# Editing a minibinder against a TOBE domain protein

The target is a TOBE domain-containing protein from Nitrospiraceae, possibly just one domain of it. Its site combines a surface of strands with a loop, a short helical stretch and the N-terminal tail.

Target sequence: MISAQNQVKGRITNIQSGEAMSLVTIQAGDHTVVSAVTNHGVKGLALKANDSVTAVVKSTEAMLIKDGGAQIKISARNLFKGQVESIDKGEAMGFVKVSAGSLHLGAAITRQSLDEMQLAAGTPVTVAIKATEVMLIKE

Starting minibinder, 76 residues: QDGRELAKLVLDEDPNYPAFDDYSPAGQSNIPAFARFFMSSFRFEQGEPNLTAEEVFARLSPDEKEQFRADAEEFA

Predicted structure:
Amino acid sequence: MISAQNQVKGRITNIQSGEAMSLVTIQAGDHTVVSAVTNHGVKGLALKANDSVTAVVKSTEAMLIKDGGAQIKISARNLFKGQVESIDKGEAMGFVKVSAGSLHLGAAITRQSLDEMQLAAGTPVTVAIKATEVMLIKE
Amino acid sequence: QDGRELAKLVLDEDPNYPAFDDYSPAGQSNIPAFARFFMSSFRFEQGEPNLTAEEVFARLSPDEKEQFRADAEEFA
């Protein structure tokens, strides 16, 4: 359900452990979602490959990149290419739904950004989400 | 329109949160936009594209209503 939080159900395919942090890779339909979780969190939730999880991302942490054909290097590990599905405008805020294949993601951005980017239904965009902003819920 | 209707139904139900009309003009603009965004997602997940604000409200759990109120306050 999209609200102020995006909830994406998937299955863990890999956990790459570092000294303090682990990268958890999740298969959600045809998409890969990456979450950076503390090793404490991995142990506390007993995360392992093949676990079913829900990836949770606040809509305020989802960035939009307007596809202009230019390559952009960005540190966010989650890049979901799609198009604007719909826009709901307030005086100071804009709420944008994006269809990226089977994923339906919401982004809450400023009205100024919405207007400056000239977003409209059908506009090609990429949703960018930092791996550190992806929370995991087991089952 | 129906965004405003949902916002009033959810916010005015709980006296521990400001009523819709108590928000600033910016809040009274942003919150209905959030509510429309919320309802669009709800309708999609229910497979019922024509649910009214009242029908959406009636289907929200207490926890979903509380989350809506918190989100509305964030965006106000």

Every structure and outcome here is computed, and none is measured. Each mutant is made from the incumbent, the best design so far, and compared with it. Edited residues always belong to the binder, which meets the target through helices 2 and 4.

## 1. Positions 25 and 29

What follows from changing proline 25 to arginine and serine 29 to arginine in helix 2? Pro25 grazes target Glu91, while Ser29 rests against it and hydrogen-bonds to its backbone.

Predicted affinity is far lower, and no reliable complex emerges. Arginine may be too bulky here, despite its complementary charge.

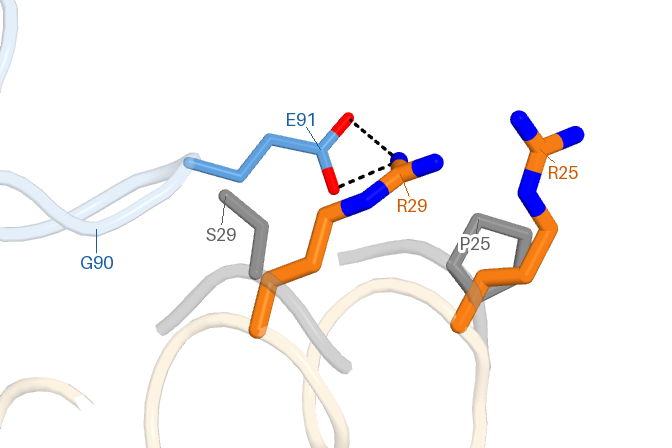
Proline 25 and serine 29 to arginine, with old side chains gray, new ones orange, and target Gly90 and Glu91 blue. Each close-up shows one of several predicted models, with close polar atoms joined by dashes; some don't hold up in repeat predictions, and the text doesn't count them.

## 2. Positions 29 and 41

How do serine 29 to aspartate and serine 41 to aspartate fare? The serines touch target Glu91 and Ile2, respectively.

The modelled interaction gets much weaker, leaving the binder's placement uncertain. Glu91 could repel Asp29, and a charge may suit the nonpolar Ile2 poorly.

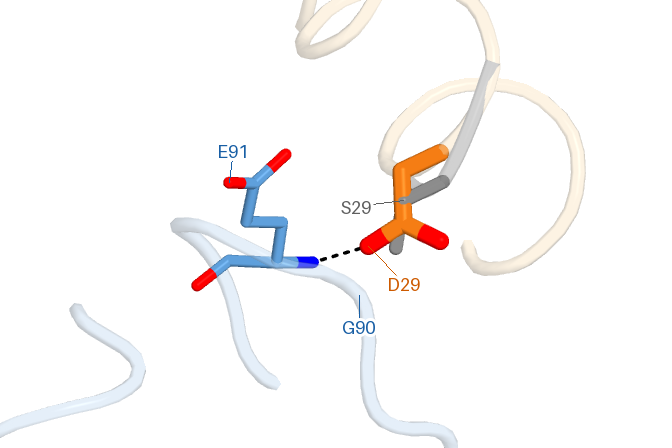
Serine 29 to aspartate, beside target Gly90 and Glu91.

## 3. Positions 40 and 71

Binder Ser40 hydrogen-bonds to target Lys97, and Asp71 in helix 4 touches target Ala4. What happens with serine 40 to proline and aspartate 71 to leucine?

The predicted effect is strongly negative, with no dependable arrangement. Proline may distort helix 2, though either edit could be responsible.

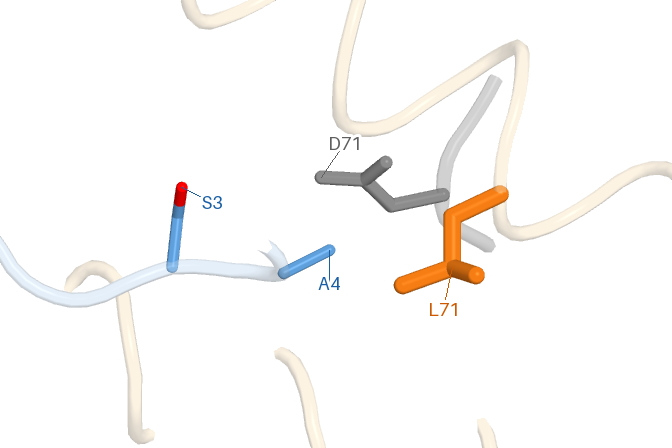
Aspartate 71 to leucine, overlaid on the incumbent's pose near target Ser3 and Ala4.

## 4. Positions 26 and 45

What about alanine 26 to leucine and glutamate 45 to leucine? Ala26 brushes target Glu91, and Glu45 skims target Met1 and Ile2.

Predicted affinity is about the same, so the incumbent stays. Leu26 lies against target Glu91 and Ala92, and Leu45 against Ile2. Binder Phe42 and Gln67 also gain contacts with the tail, yet the extra packing brings no evident benefit.

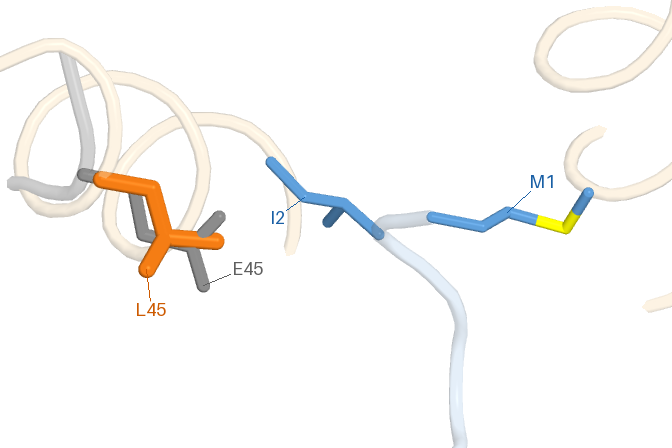
Glutamate 45 to leucine, with target Met1 and Ile2.

## 5. Positions 37 and 74

Binder Phe37 sits against target Asp88, Phe95, Lys97 and Gly106, while Glu74 forms a salt bridge with target Lys58. What do phenylalanine 37 to isoleucine and glutamate 74 to tryptophan do?

This mutant is predicted to bind far more weakly and cannot be placed reliably. Branched isoleucine probably fits the strands less well than phenylalanine's flat ring, and tryptophan may add crowding.

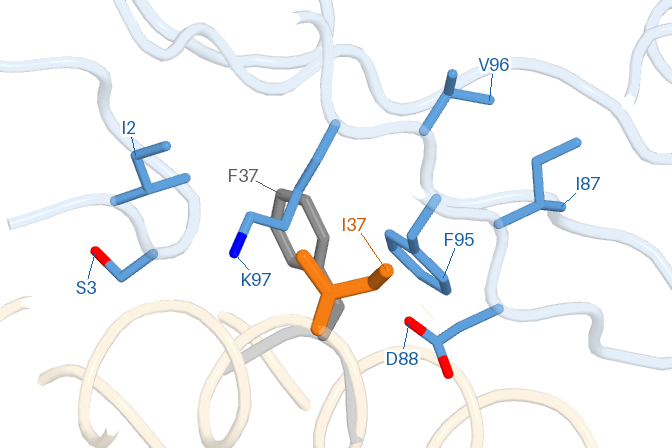
Phenylalanine 37 to isoleucine, overlaid on the incumbent's pose among target Asp88, Phe95 and Lys97.

## 6. Positions 30 and 34

How does the design respond to asparagine 30 to phenylalanine and phenylalanine 34 to tyrosine? Asn30 hydrogen-bonds to the backbone of target Glu91, Ala92 and Met93, and Phe34 touches target Ser3 and Phe95.

Predicted affinity is much lower, without a convincing complex. Phenylalanine cannot make asparagine's side-chain hydrogen bonds, a plausible cause, although tyrosine's hydroxyl could also interfere.

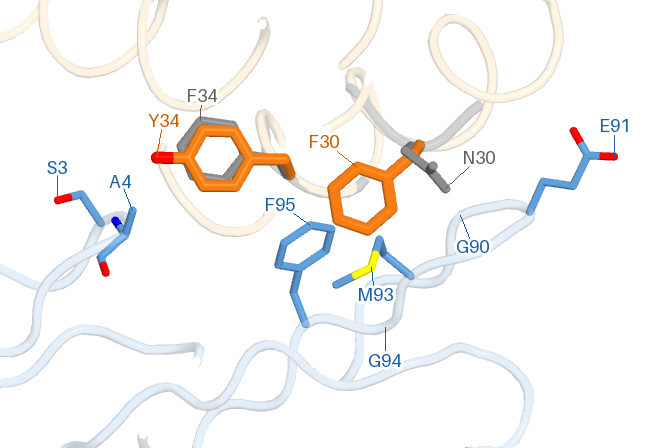
Asparagine 30 to phenylalanine and phenylalanine 34 to tyrosine, overlaid on the incumbent's pose near target Glu91, Met93 and Phe95.

## 7. Positions 40 and 44

What comes of serine 40 to glycine and phenylalanine 44 to leucine? In helix 2, Ser40 hydrogen-bonds to target Lys97 and Phe44 leans on target His104.

The predicted effect is neutral, and neither edit is kept. Leu44 still meets His104, Gly40 only grazes Lys97, and binder Asn30 stops packing against target Ala92. Both the serine's hydrogen bond and the ring at 44 appear dispensable.

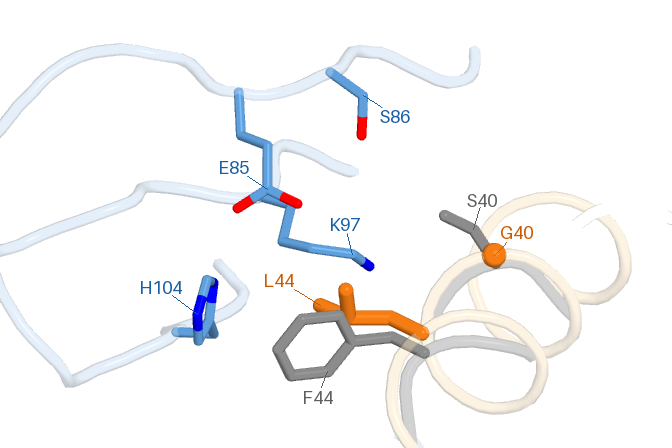
Phenylalanine 44 to leucine and serine 40 to glycine, with target Lys97 and His104.

## 8. Position 34

What does phenylalanine 34 to valine do alone, replacing the ring against target Ser3 and Phe95?

The modelled interaction weakens sharply, and no trustworthy placement remains. This single edit shows that the position matters, probably because valine is too short to fill the ring's space.

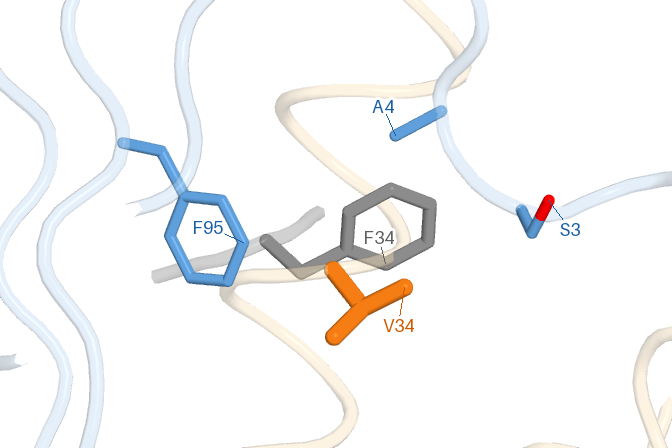
Phenylalanine 34 to valine, beside target Ser3, Ala4 and Phe95.

## 9. Positions 37 and 45

Binder Phe37 covers the target's strands around Phe95, while Glu45 lightly touches the target's tail. How do phenylalanine 37 to arginine and glutamate 45 to valine fare?

Predicted affinity falls steeply, with the complex left unresolved. Arginine would bring a positive charge close to target Lys97, a likely problem, though its effect is not separated from valine's.

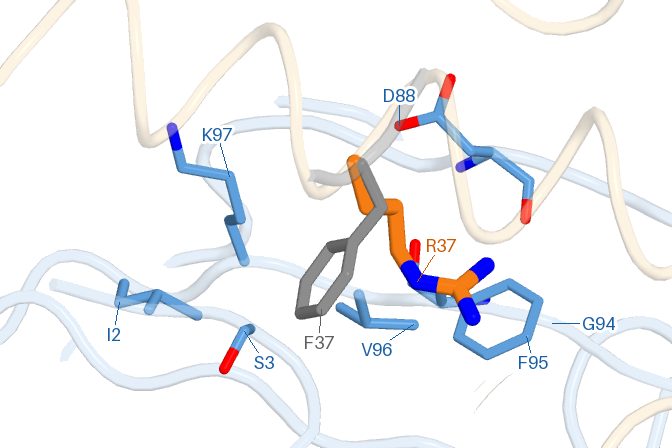
Phenylalanine 37 to arginine, overlaid on the incumbent's pose by target Asp88, Phe95 and Lys97.

## 10. Positions 34 and 37

What happens with phenylalanine 34 to asparagine and phenylalanine 37 to methionine? The two rings, a helical turn apart, both press on target Phe95.

The mutant is predicted to bind much more weakly, in no well-defined position. Polar asparagine and flexible methionine presumably cannot reproduce this aromatic cluster.

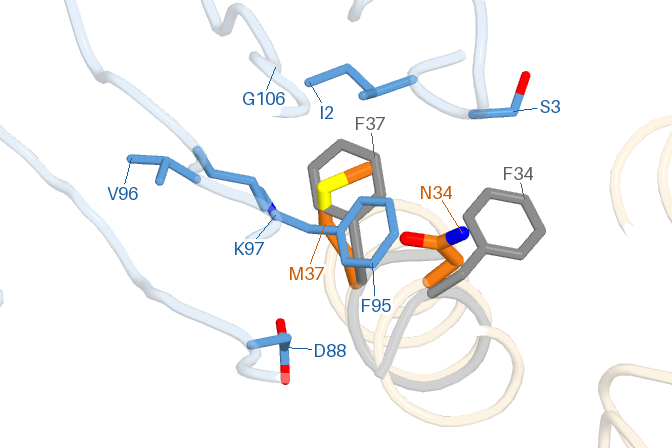
Phenylalanine 37 to methionine and phenylalanine 34 to asparagine, overlaid on the incumbent's pose around target Ser3, Phe95 and Lys97.

## 11. Position 44

Binder Phe44 rests on target His104. What is the effect of phenylalanine 44 to glutamate?

The predicted effect is positive, and this mutant becomes the incumbent. Glu44 forms a salt bridge with target Lys97, although it also lies near the negative charge of target Glu85. The attraction seems to outweigh the repulsion, and the uncharged leucine tried earlier could offer no such pairing.

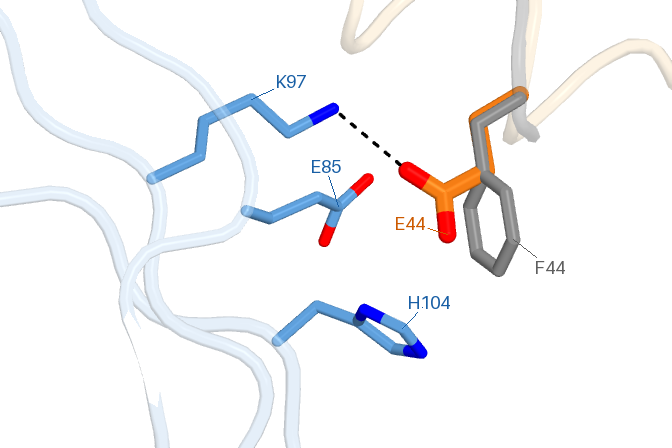
Phenylalanine 44 to glutamate, with target Glu85, Lys97 and His104.

## 12. Positions 33 and 75

How about alanine 33 to tyrosine and phenylalanine 75 to leucine? Ala33 nestles against target Asp88, Lys89 and Phe95. From helix 4, Phe75 reaches target Ala4, Thr60, Met93, Phe95 and Ala108.

The modelled interaction gets far weaker and yields no credible arrangement. Tyrosine probably overfills alanine's space, while leucine may leave a gap at 75.

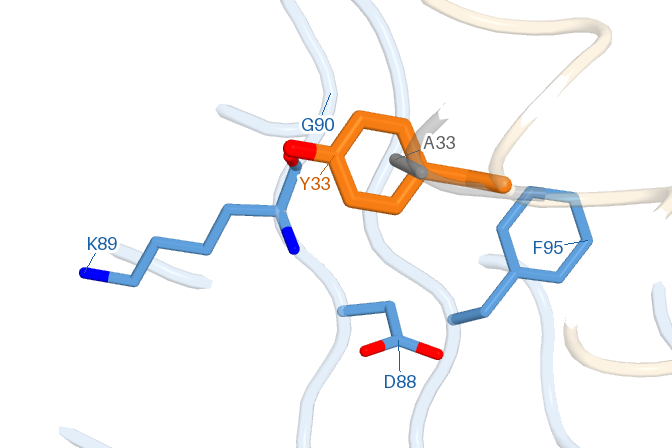
Alanine 33 to tyrosine, beside target Asp88, Lys89 and Phe95.

## 13. Position 33

What does alanine 33 to glutamate do by itself, replacing the methyl group against target Asp88, Lys89 and Phe95?

Predicted affinity is much lower, and the binder's position is uncertain. Since tyrosine and glutamate are both larger than alanine, lack of room could explain both results. Repulsion from Asp88 may add to it here.

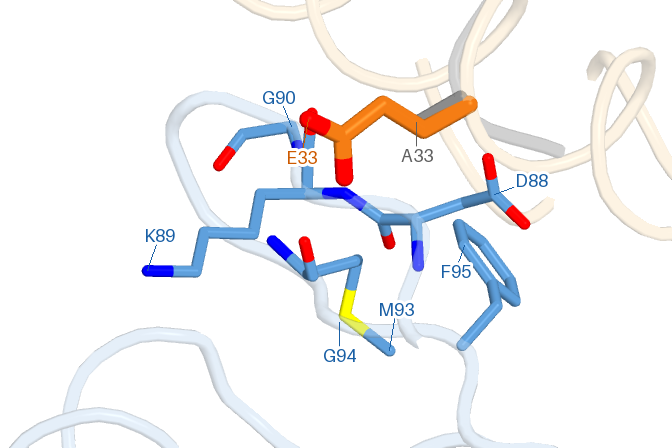
Alanine 33 to glutamate, overlaid on the incumbent's pose near target Asp88, Lys89 and Phe95.

## 14. Positions 37 and 41

Binder Phe37 contacts target Asp88, Phe95, Lys97 and Gly106, and Ser41 touches target Ile2. What follows from phenylalanine 37 to tyrosine and serine 41 to threonine?

The predicted effect is negative, though milder than in the other mutants at 37. Tyr37 keeps the ring's contacts except Asp88, and Thr41 still meets Ile2. An aromatic ring seems to preserve the arrangement, but the added hydroxyl or threonine's extra methyl may spoil the fit.

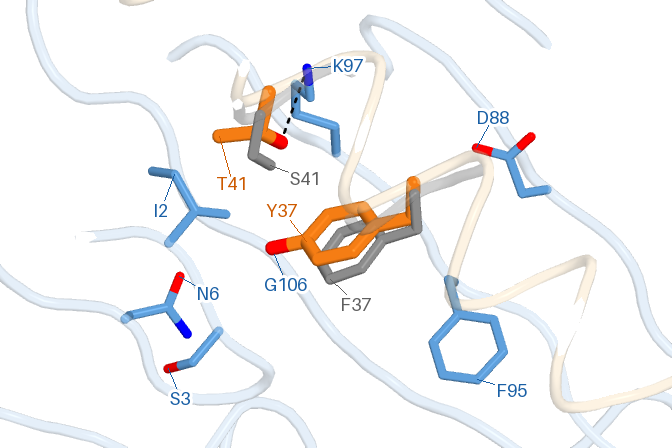
Phenylalanine 37 to tyrosine and serine 41 to threonine, with target Ile2, Asp88, Phe95 and Lys97.

## 15. Positions 26 and 67

How does the design take alanine 26 to valine and glutamine 67 to glutamate? Ala26 skims target Glu91, and Gln67 in helix 4 brushes target Ser3.

This mutant is predicted to bind more tightly, so both edits join Glu44 in the incumbent. Val26 only grazes target Glu91 and Ala92, Glu67 makes no consistent contact, and binder Arg36 stops packing against target Asp88. These contacts do not explain the gain.

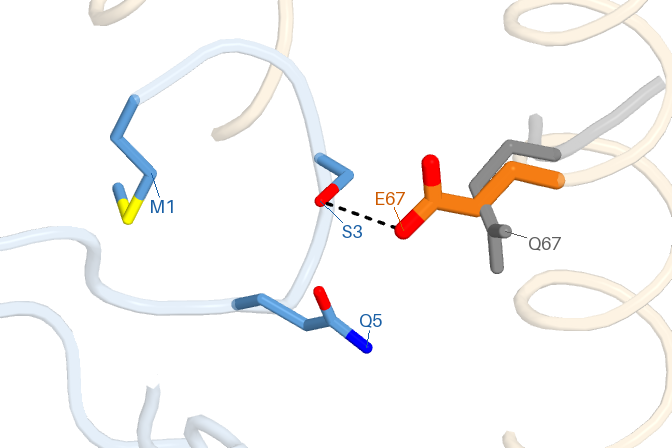
Glutamine 67 to glutamate, near target Met1, Ser3 and Gln5.

## 16. Position 64

In the incumbent, Glu64 of helix 4 lies against target Ile2. What does glutamate 64 to glutamine do?

Predicted affinity is essentially unchanged, and glutamate stays. Gln64 has no lasting contact with the target, suggesting that the contact with Ile2 contributes little.

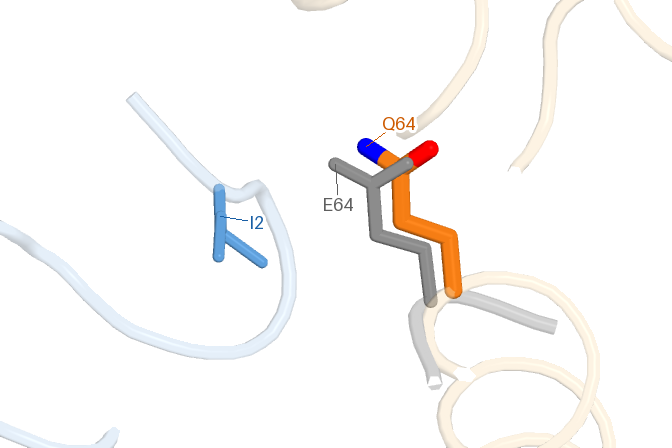
Glutamate 64 to glutamine, beside target Ile2.

## 17. Position 74

Binder Glu74 forms a salt bridge with target Lys58. What comes of glutamate 74 to threonine?

The modelled interaction is about as strong as before, and the edit is not carried forward. Thr74 loses the bridge and finds no other stable partner. The charge pair may be worth little because water competes for both groups.

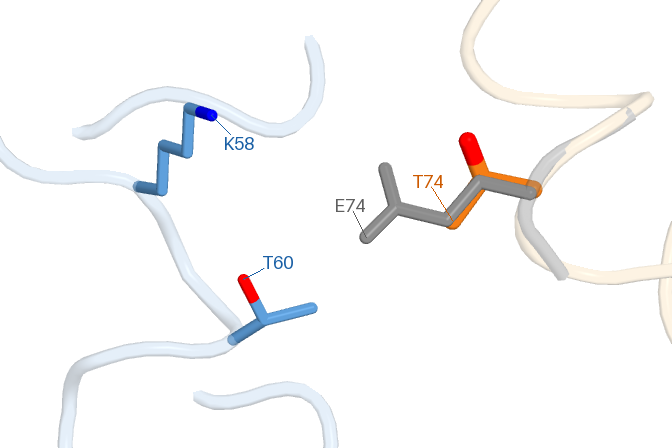
Glutamate 74 to threonine, with target Lys58 and Thr60.

## 18. Positions 32 and 73

Neither Pro32 in helix 2 nor Glu73 in helix 4 consistently touches the target. What happens with proline 32 to valine and glutamate 73 to valine?

Predicted affinity is higher, making this mutant the incumbent. Neither valine keeps contact with the target, but the interface shifts. Binder Val26 and Phe38 gain packing against target Glu91 and Met1, respectively. Binder Arg36 loses its salt bridge with target Asp88 and its hydrogen bond to the Lys89 backbone, and binder Phe75 loses contact with target Met93. Removing proline may let helix 2 settle better, but the contacts give no clear explanation and neither edit is tested alone.

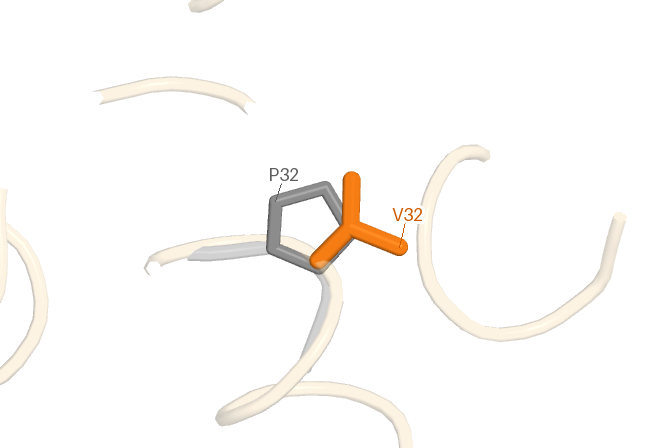
Proline 32 to valine, with no target residue close enough to be drawn.

## What this target wants from a binder

The best design overall carries five edits: alanine 26 to valine, proline 32 to valine, phenylalanine 44 to glutamate, glutamine 67 to glutamate and glutamate 73 to valine. It is predicted to bind far more tightly than the start, with a confidently modelled interface.

Final sequence: QDGRELAKLVLDEDPNYPAFDDYSPVGQSNIVAFARFFMSSFREEQGEPNLTAEEVFARLSPDEKEEFRADAVEFA

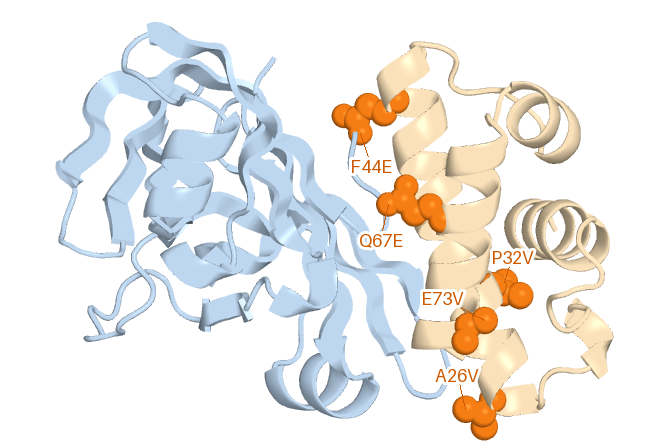
The whole final complex, with the target pale blue, the binder pale orange and the side chains that differ from the start as orange spheres.

The predictions favor a nonpolar core around target Phe95, with phenylalanine at binder positions 34 and 37 and a small alanine at 33. Phe75 completes this cluster, though it is never edited alone. They also favor small, neutral polar residues, Ser29 and Asn30, that hydrogen-bond to the backbone of the target's loop from Glu91 to Met93, although that evidence comes from paired edits.

The edges allow more freedom, with positions 26, 40, 45, 64 and 74 each tolerating a substitution. Glutamate is favored at 44, even though its salt bridge with target Lys97 is absent from the final model. Valines at 26, 32 and 73 and glutamate at 67 are supported only in pairs.

The predictions argue against enlarging Ala33, replacing the rings at 34 and 37 and, less certainly, putting charge at 29, bulk at 30 or proline at 40.